# Designing a minibinder against N-acetylserotonin O-methyltransferase-like protein

Target sequence: MRASHGLSKLTAQHVATAFDLSPFTSACHLGGCTGALAHKLVQEYPRLQVTVFDLPEVIKLAGDFQTDAEPSERVHFVPGDLSSDSLPPADLYIFCSLLHDWPDDRLHGVLSRISGSCKPGAGLLLAELAPTEEEEASGAARRPPGLRPRGVGRRPRSPGQYRRLLQRLGFQDVQAARAGGLLHVVLGTRAPP

Starting binder sequence: GPRPRFRRRFRALARLYERLAKEAEGPKSERDRREALLALLQLRSAMIRLIRRRRRERRRRRQ

Predicted complex (target, then binder):
């Protein structure tokens, strides 16, 4: 759908360049929809192959989609259900703007599965909505007024929350940065056993 | 059956998503851009929940 491009345009450039991803040769963007981020990634990293993994229904709708990105032989679409299916193999797994409203048990379970599938040195990159400075300064888990008064996600998780989770799940060298004004990006690498 | 209701609800959400995404491409302050992103994320989540509900219903009928 053309609408999916709007979200990707807001975030893709900042996510693709937040960290140096040139050590990786195969990435899997979980929930990658139209592949807008995947196309930015292969533009930025000439040796990178990127698989977009999303529900069959989403990929089918995205197939009707016109994109600003030119087609690439290094972007592949694989249909599947993240909650139940085996993941495509990759040395970098990417979430972008997907985890925001997941309950903790789903988040922890899925990231644990990814950790268990990673070889040592494989990366996990999370690009998610950043808390505002006001939300971080408050420290407490309070809902932002007016934007999401009700819903599953009460407030965005902080970079520190994601860092601690990745460390608990066996990732090391966890880096975090703001990507533009909207997202924070967290990158960890799977530690040796 | 539940198929016509699913398709209507999904199409309605998809049309709204397309409209909001097109509006998000215009000039915006950083605050307005953040609000647009949050709205799009919420709609994407609603569409995914609708797809997952449909998939669960289809599995039950085959059993």
């Amino acid at each position: 759908m053309r609408a999916s491009h709007g979200l990707s345009k807001l975030t893709a450039q900042h996510v693709a360049t937040a960290f140096d991803l040139s050590p990786f040769t195969s990435a899997c963007h979980l929930g990658g929809c139209t592949g807008a981020l995947a196309h930015k990634l292969v533009q930025e990293y000439p040796r990178l192959q990127v698989t977009v993994f999303d529900l069959p229904e989403v990929i089918k709708l995205a197939g009707d989609f016109q994109t600003d990105a030119e087609p690439s032989e290094r972007v592949h679409f694989v249909p599947g259900d993240l909650s139940s299916d085996s993941l495509p193999p990759a040395d970098l797994y990417i979430f972008c703007s997907l985890l925001h409203d997941w309950p903790d048990d789903r988040l922890h379970g899925v990231l644990s599965r990814i950790s268990g599938s990673c070889k040592p040195g494989a990366g996990l990159l999370l690009a998610e909505l950043a808390p505002t400075e006001e939300e971080e300064a408050s420290g407490a888990a309070r809902r932002p007024p007016g934007l999401r008064p009700r819903g599953v996600g009460r407030r965005p998780r902080s970079p520190g929350q994601y860092r601690r989770l990745l460390q608990r799940l066996g990732f090391q060298d966890v880096q975090a940065a703001r990507a533009g004004g909207l997202l924070h990006v967290v990158l960890g690498t799977r530690a040796p056993p | 059956g539940p198929r016509p209701r699913f398709r209507r609800r999904f199409r309605a959400l998809a049309r709204l998503y397309e409209r909001l995404a097109k509006e998000a491409e215009g000039p915006k302050s950083e605050r307005d851009r953040r609000e647009a992103l949050l709205a799009l994320l919420q709609l994407r989540s609603a569409m995914i929940r609708l797809i997952r509900r449909r998939r669960r219903e289809r599995r039950r009928r085959r059993q």

Every structure and every verdict on binding here is predicted by computation, and none has been measured.

## The face of the binder's second helix

Problem: The starting binder is the incumbent, the best design so far. How does it fare with E18P and E25A in its first helix and R33Q and R34K in its second?

Solution: The design ranks lower and is set aside. Binder R34 forms a salt bridge with target E135 and a hydrogen bond to the backbone of target A130. The shorter lysine makes neither, and its charge sits near the target's positive R178. Binder Q33 still meets target L182, but P18 and A25 loosen contact with target A3 and G6. The lost arginine bonds may be responsible, as may a proline straining the helix.

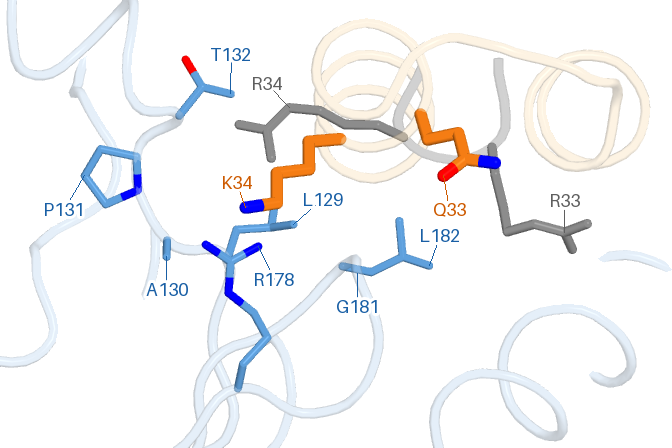
Binder changes R34K and R33Q near target L129, A130, T132, R178 and L182, with old side chains gray, new ones orange and target residues blue. Only one of the repeated predictions is pictured each time, with dashes for its possible hydrogen bonds; the text counts only contacts that most of the models share.

Problem: What does R55V, late in the binder's second helix, do on its own?

Solution: It ranks worse, so arginine stays. Binder R55 lies against target L55 and forms salt bridges with target E57 and D81. With valine, the binder cannot be placed reliably on the target. A short, uncharged side chain cannot pair with these acids, which probably explains the loss.

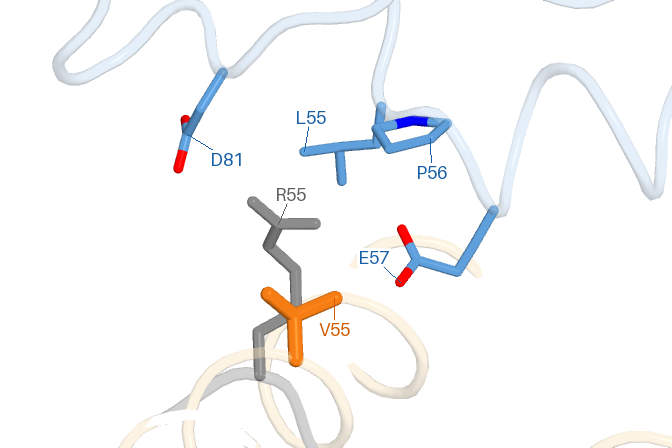
Binder change R55V beside target L55, P56, E57 and D81.

Problem: E35Q removes a negative charge from the binder's second helix. Does the ranking move?

Solution: The design ranks about the same, and the incumbent remains. Neither glutamate nor glutamine keeps a consistent contact with the target, so this charge appears to matter little.

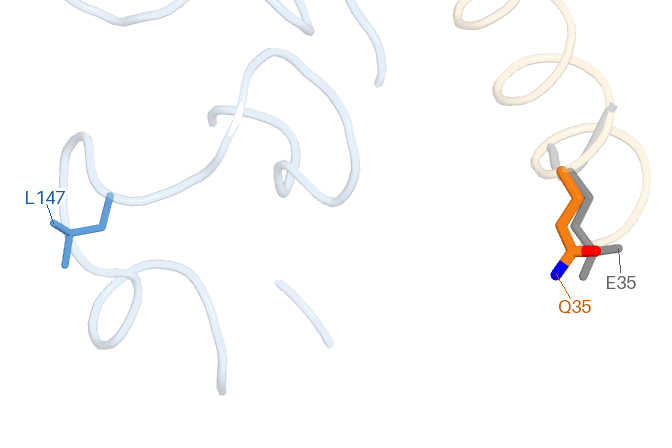
Binder change E35Q, shown with target L147.

Problem: R33W and L38Y put aromatic rings on the binder's second helix. Where does this design rank?

Solution: Lower than the incumbent, and neither change is kept. Binder R33 and L38 rest against target L182 and L129, respectively, but the new design yields no trustworthy arrangement to compare. The rings may be too bulky beside these leucines, though neither is tested alone.

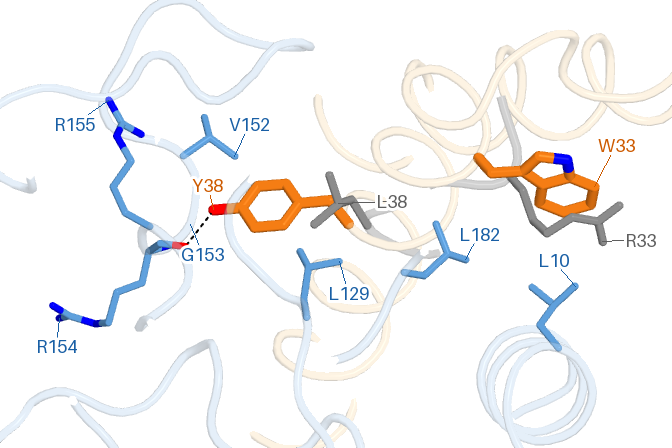
Binder changes L38Y and R33W among target L10, L129, V152 and L182.

Problem: What about R33Y with S45T, farther along the same binder helix?

Solution: This pair also ranks worse and is dropped. In the incumbent, binder R33 touches target L182 and binder S45 hydrogen-bonds to target D101. The new complex is too uncertain to interpret. Threonine keeps a hydroxyl but adds a branch that helices tolerate less well, so either that branch or the tyrosine ring could be at fault.

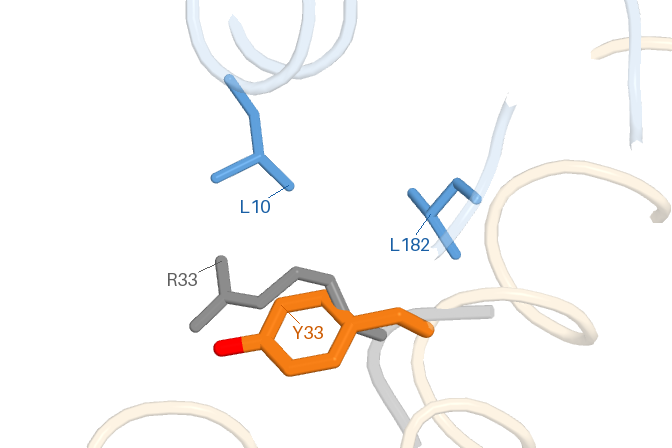
Binder change R33Y near target L10 and L182.

## Around target L61 and the N-terminal region

Problem: F10L trades an aromatic side chain for an aliphatic one in the binder's first helix. What is the result?

Solution: The design ranks higher and becomes the incumbent. Both phenylalanine and leucine lean on L61 in a target helix, so the contacts do not explain the gain. Leucine may simply fit this hydrophobic spot more comfortably.

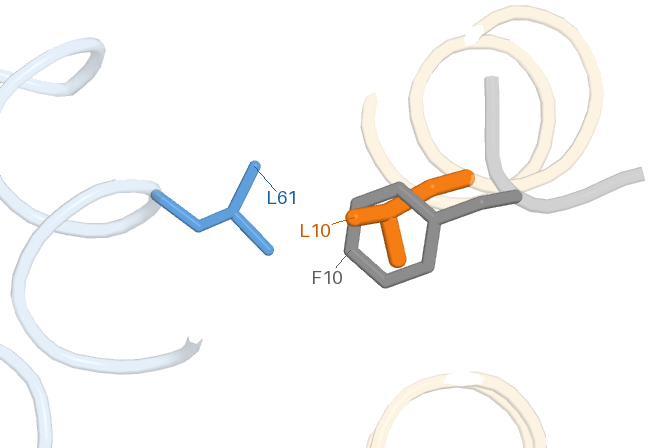
Binder change F10L next to target L61.

Problem: With L10 in place, how does the binder fare with A21D in its first helix and R52Y in its second?

Solution: It ranks better, and both changes carry forward. Binder A21 touches only target A3, whereas D21 settles against target G6, L7 and S8. It hydrogen-bonds to the backbone of L7 and S8 and to the S8 side chain, and its own backbone bonds with that of L7. These target residues begin a helix, where exposed backbone NH groups typically welcome an aspartate.

Binder Y52 replaces arginine's salt bridge to target D81 with a hydrogen bond, keeps contact with target L55, and removes a positive charge near target R106. Either change, or both, could account for the gain.

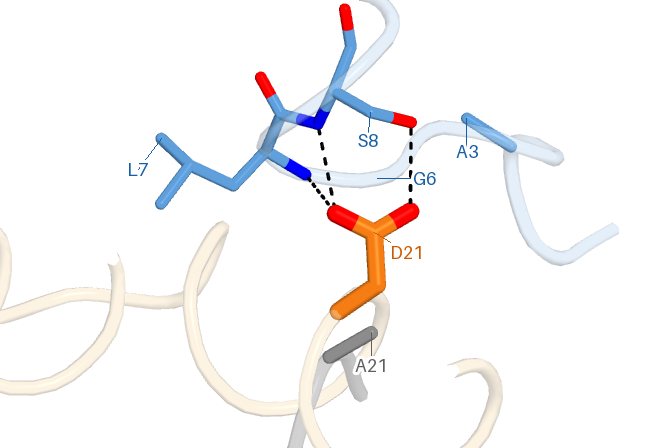
Binder change A21D with target A3, G6, L7 and S8.

Problem: A14G removes a methyl group from the binder's first helix. What follows?

Solution: The design ranks level with the incumbent and is not adopted. Binder A14 nestles against target L61 and F65, which glycine only grazes. Binder E18 gains contact with target F65, perhaps offsetting the loss.

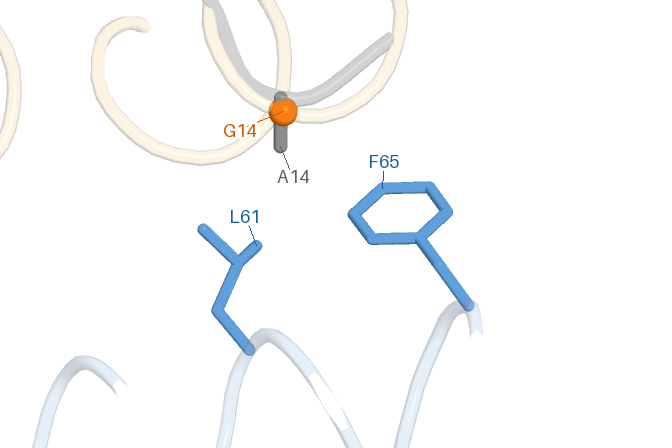
Binder change A14G beside target L61 and F65.

## The middle of the binder's second helix

Problem: How does the design respond to Q42R, which adds a positive charge midway along the binder's second helix?

Solution: Its rank is essentially unchanged, so glutamine stays. Binder Q42 touches target V152, while arginine finds no lasting partner. Elsewhere, binder I48 reaches target L55. The contact with V152 seems dispensable.

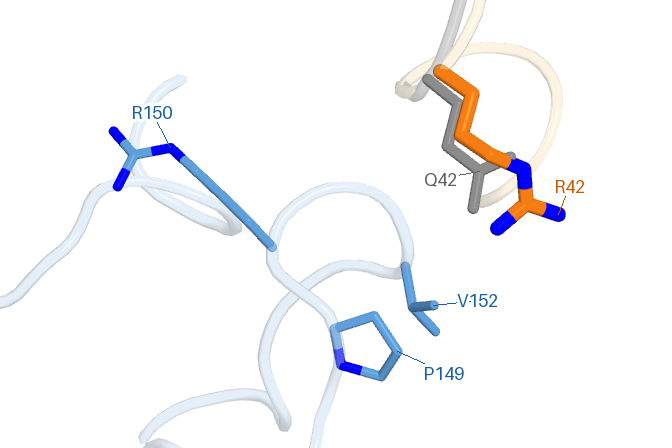
Binder change Q42R near target P149, R150 and V152.

Problem: L37Q makes a hydrophobic position in the binder's second helix polar. How does it rank?

Solution: About the same, and the incumbent holds. Binder L37 sits against target L7 and L182. Glutamine instead meets target L129 and hydrogen-bonds to target S97, apparently a fair exchange for the hydrophobic contacts.

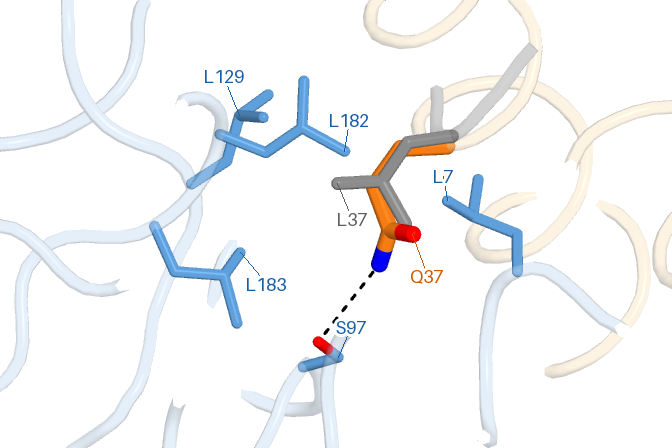
Binder change L37Q among target L7, S97, L129 and L182.

Problem: What happens when the binder's second helix takes R33L, L38I, L41A and Q42R together?

Solution: The design ranks alongside the incumbent, and none of the changes is retained. Binder L33 keeps target L182 but loses target L7, and binder I38 preserves contact with target L129. Alanine at binder position 41 gives up most of leucine's contact with target S97 and H100, while R42 only brushes target R148 and V152. New contacts, including binder L37 with target L183, may compensate.

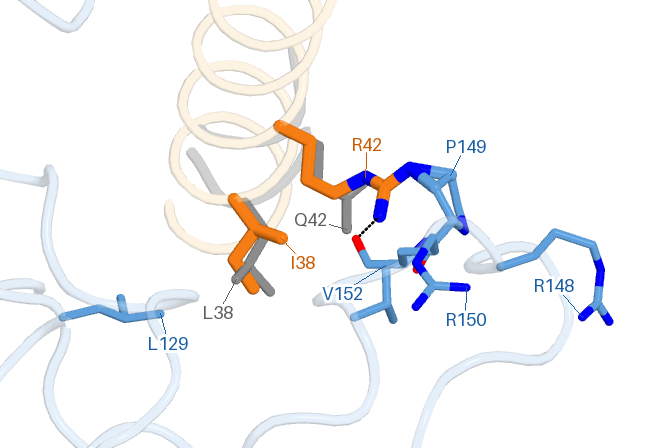
Binder changes Q42R and L38I with target L129, R148 and V152.

## Around target L7 and S97

Problem: D21V puts a branched, nonpolar side chain in the binder's first helix. Where does the design land?

Solution: It ranks far lower, so aspartate stays. Valine touches target S4 but loses the whole hydrogen-bond network that binder D21 makes with target L7 and S8. Binder A24 also parts from target L7, and binder R15 from target F65. This lone change suggests that the aspartate anchors the first helix.

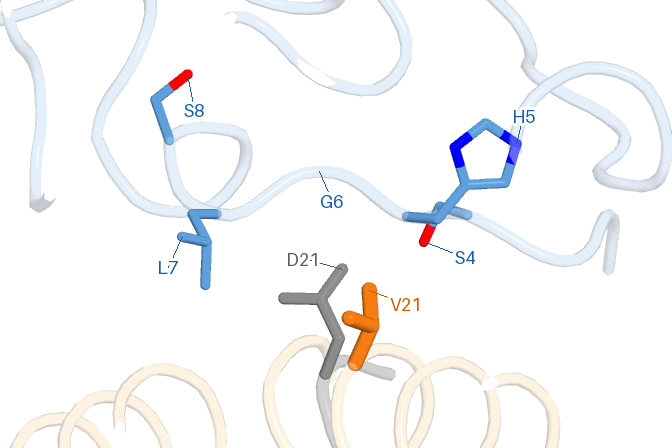
Binder change D21V beside target S4, G6, L7 and S8.

Problem: How do K22E and E25G in the binder's first helix combine with L37E and L41T in its second?

Solution: The ranking hardly shifts, and the incumbent continues. K22E removes a positive charge near target R2, while E25G gives up a hydrogen bond to the backbone of target G6. Binder E37, like glutamine before it, leaves target L7 and L182 for L129 and a hydrogen bond to S97. Binder T41 only skims target S97 and H100, and binder E30 gains a salt bridge with target R178. The gains and losses plausibly cancel.

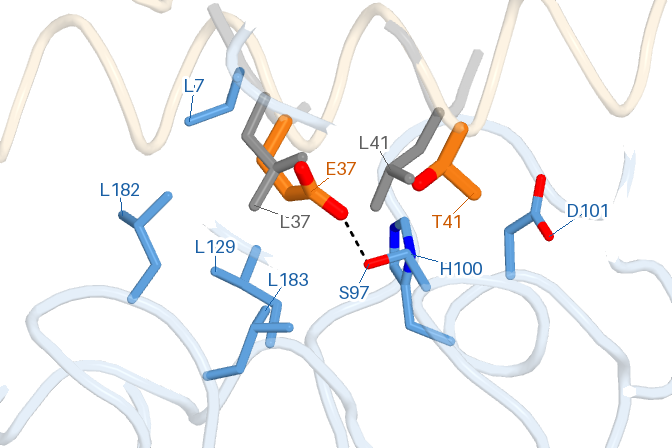
Binder changes L37E and L41T among target L7, S97, H100, L129 and L182.

Problem: What comes of pairing A24G in the binder's first helix with L37Q in its second?

Solution: This design ranks far worse and is discarded. In the incumbent, binder A24 and L37 both press against target L7; with both replaced, no dependable complex emerges. Since L37Q alone is neutral, suspicion falls on A24G or the combination. Glycine may loosen the helix, or target L7 may be unable to spare both partners.

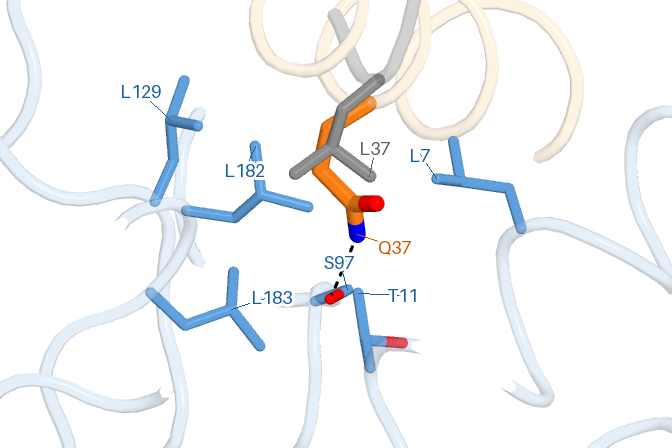
Binder change L37Q with target L7, T11, S97, L129 and L182.

Problem: The binder now takes A14G and E25G in its first helix, with L41T and R44Y in its second. How does it compare?

Solution: It ranks higher, and all four changes enter the new incumbent. Binder R44 forms a salt bridge with target D54 and a hydrogen bond to the backbone of target G31. Tyrosine still engages D54, by a hydrogen bond, and also lies against target C33 and L98, a nonpolar surface suited to its ring. Binder T41 trades leucine's packing for a hydrogen bond to the backbone of target S97. The glycines keep only faint contacts, while binder Y17 and E18 reach target F65.

R44Y is the likeliest contributor, since the other changes appear earlier in neutral designs, but it is never tested alone.

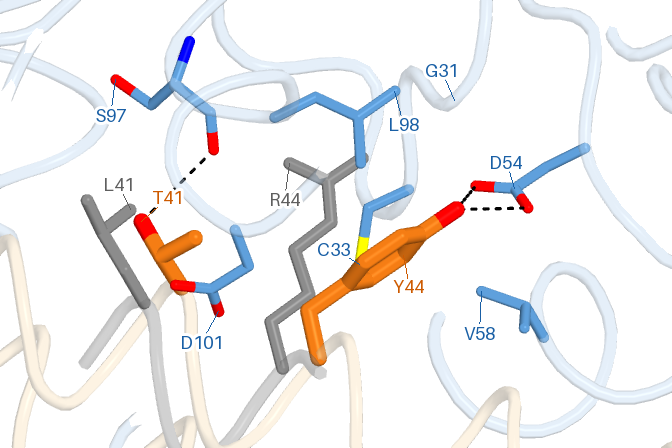
Binder changes R44Y and L41T among target G31, C33, D54, S97 and L98.

## The patches at target L61 and L129

Problem: M47R introduces a charge into the binder's second helix. What is its effect?

Solution: The design ranks far lower, and methionine is retained. Binder M47 rests on target L61, the same leucine that binder L10 contacts. With arginine, the prediction settles on no reliable placement. Forcing a charge into this hydrophobic patch is the probable cost.

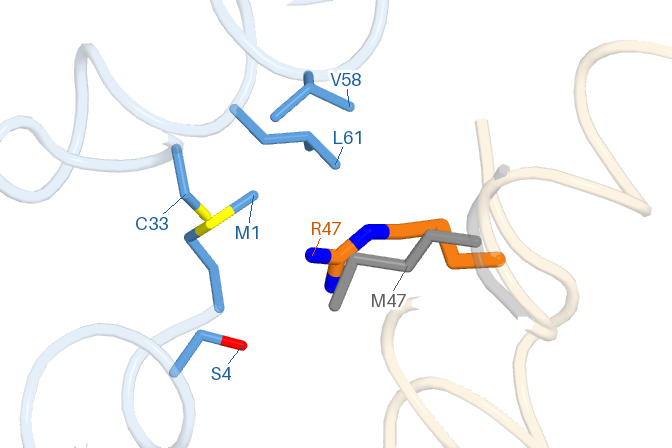
Binder change M47R near target C33, V58 and L61.

Problem: L38I moves a side-chain branch closer to the backbone of the binder's second helix. How does it do alone?

Solution: It ranks on a par with the incumbent, which stands. Binder L38 touches target H100 and L129, and isoleucine keeps only L129. Binder T41 picks up target H100, while binder S45 loses its hydrogen bond to target D101. The interface seems able to absorb this rearrangement.

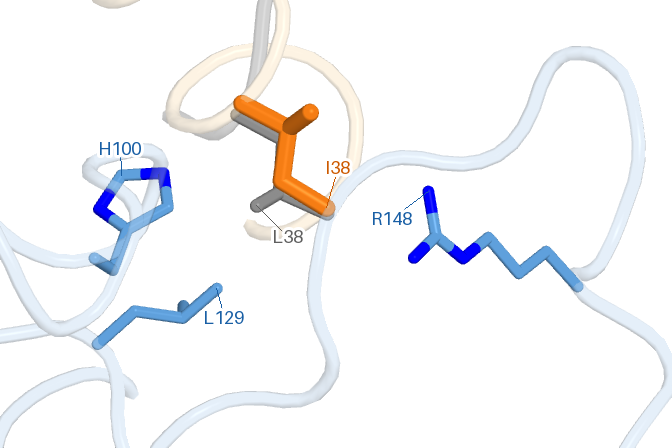
Binder change L38I beside target H100, L129 and R148.

## The whole interface

The best design carries F10L, A14G, A21D, E25G, L41T, R44Y and R52Y. It ranks far better than the starting binder, and its interface is predicted with confidence.

Final binder sequence: GPRPRFRRRLRALGRLYERLDKEAGGPKSERDRREALLALTQLYSAMIRLIYRRRRERRRRRQ

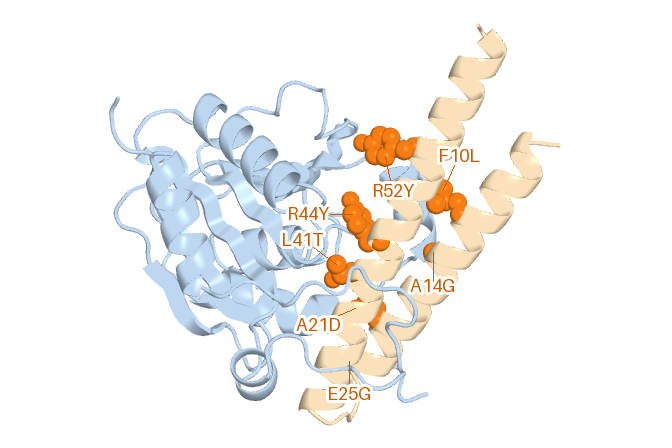
The final complex, with the target pale blue, the binder pale orange and the side chains that differ from the start as orange spheres.

On the binder's first helix, the predictions favor aspartate at position 21 to hydrogen-bond with target L7 and S8, alanine at 24 against target L7, and leucine at 10 against target L61.

On the second helix, they favor hydrophobic methionine at 47, also against target L61, and arginine at 55 to pair with target E57 and D81. Tyrosines at 44 and 52 combine packing with hydrogen bonds to target D54 and D81, respectively, and arginine at 34 reaches target A130 and E135, though the evidence for these three comes from combined changes. Binder positions 35, 37, 38, 41 and 42 are more forgiving: 37 accepts leucine or a polar side chain that reaches target S97, and 38 accepts leucine or isoleucine.

For predicted binding, avoid valine at binder position 21 or 55, arginine at 47, and stripping target L7 of its partners at binder positions 24 and 37 together. Aromatic rings at 33 or 38 and proline at 18 also warrant caution, since they appear only in combinations that rank lower.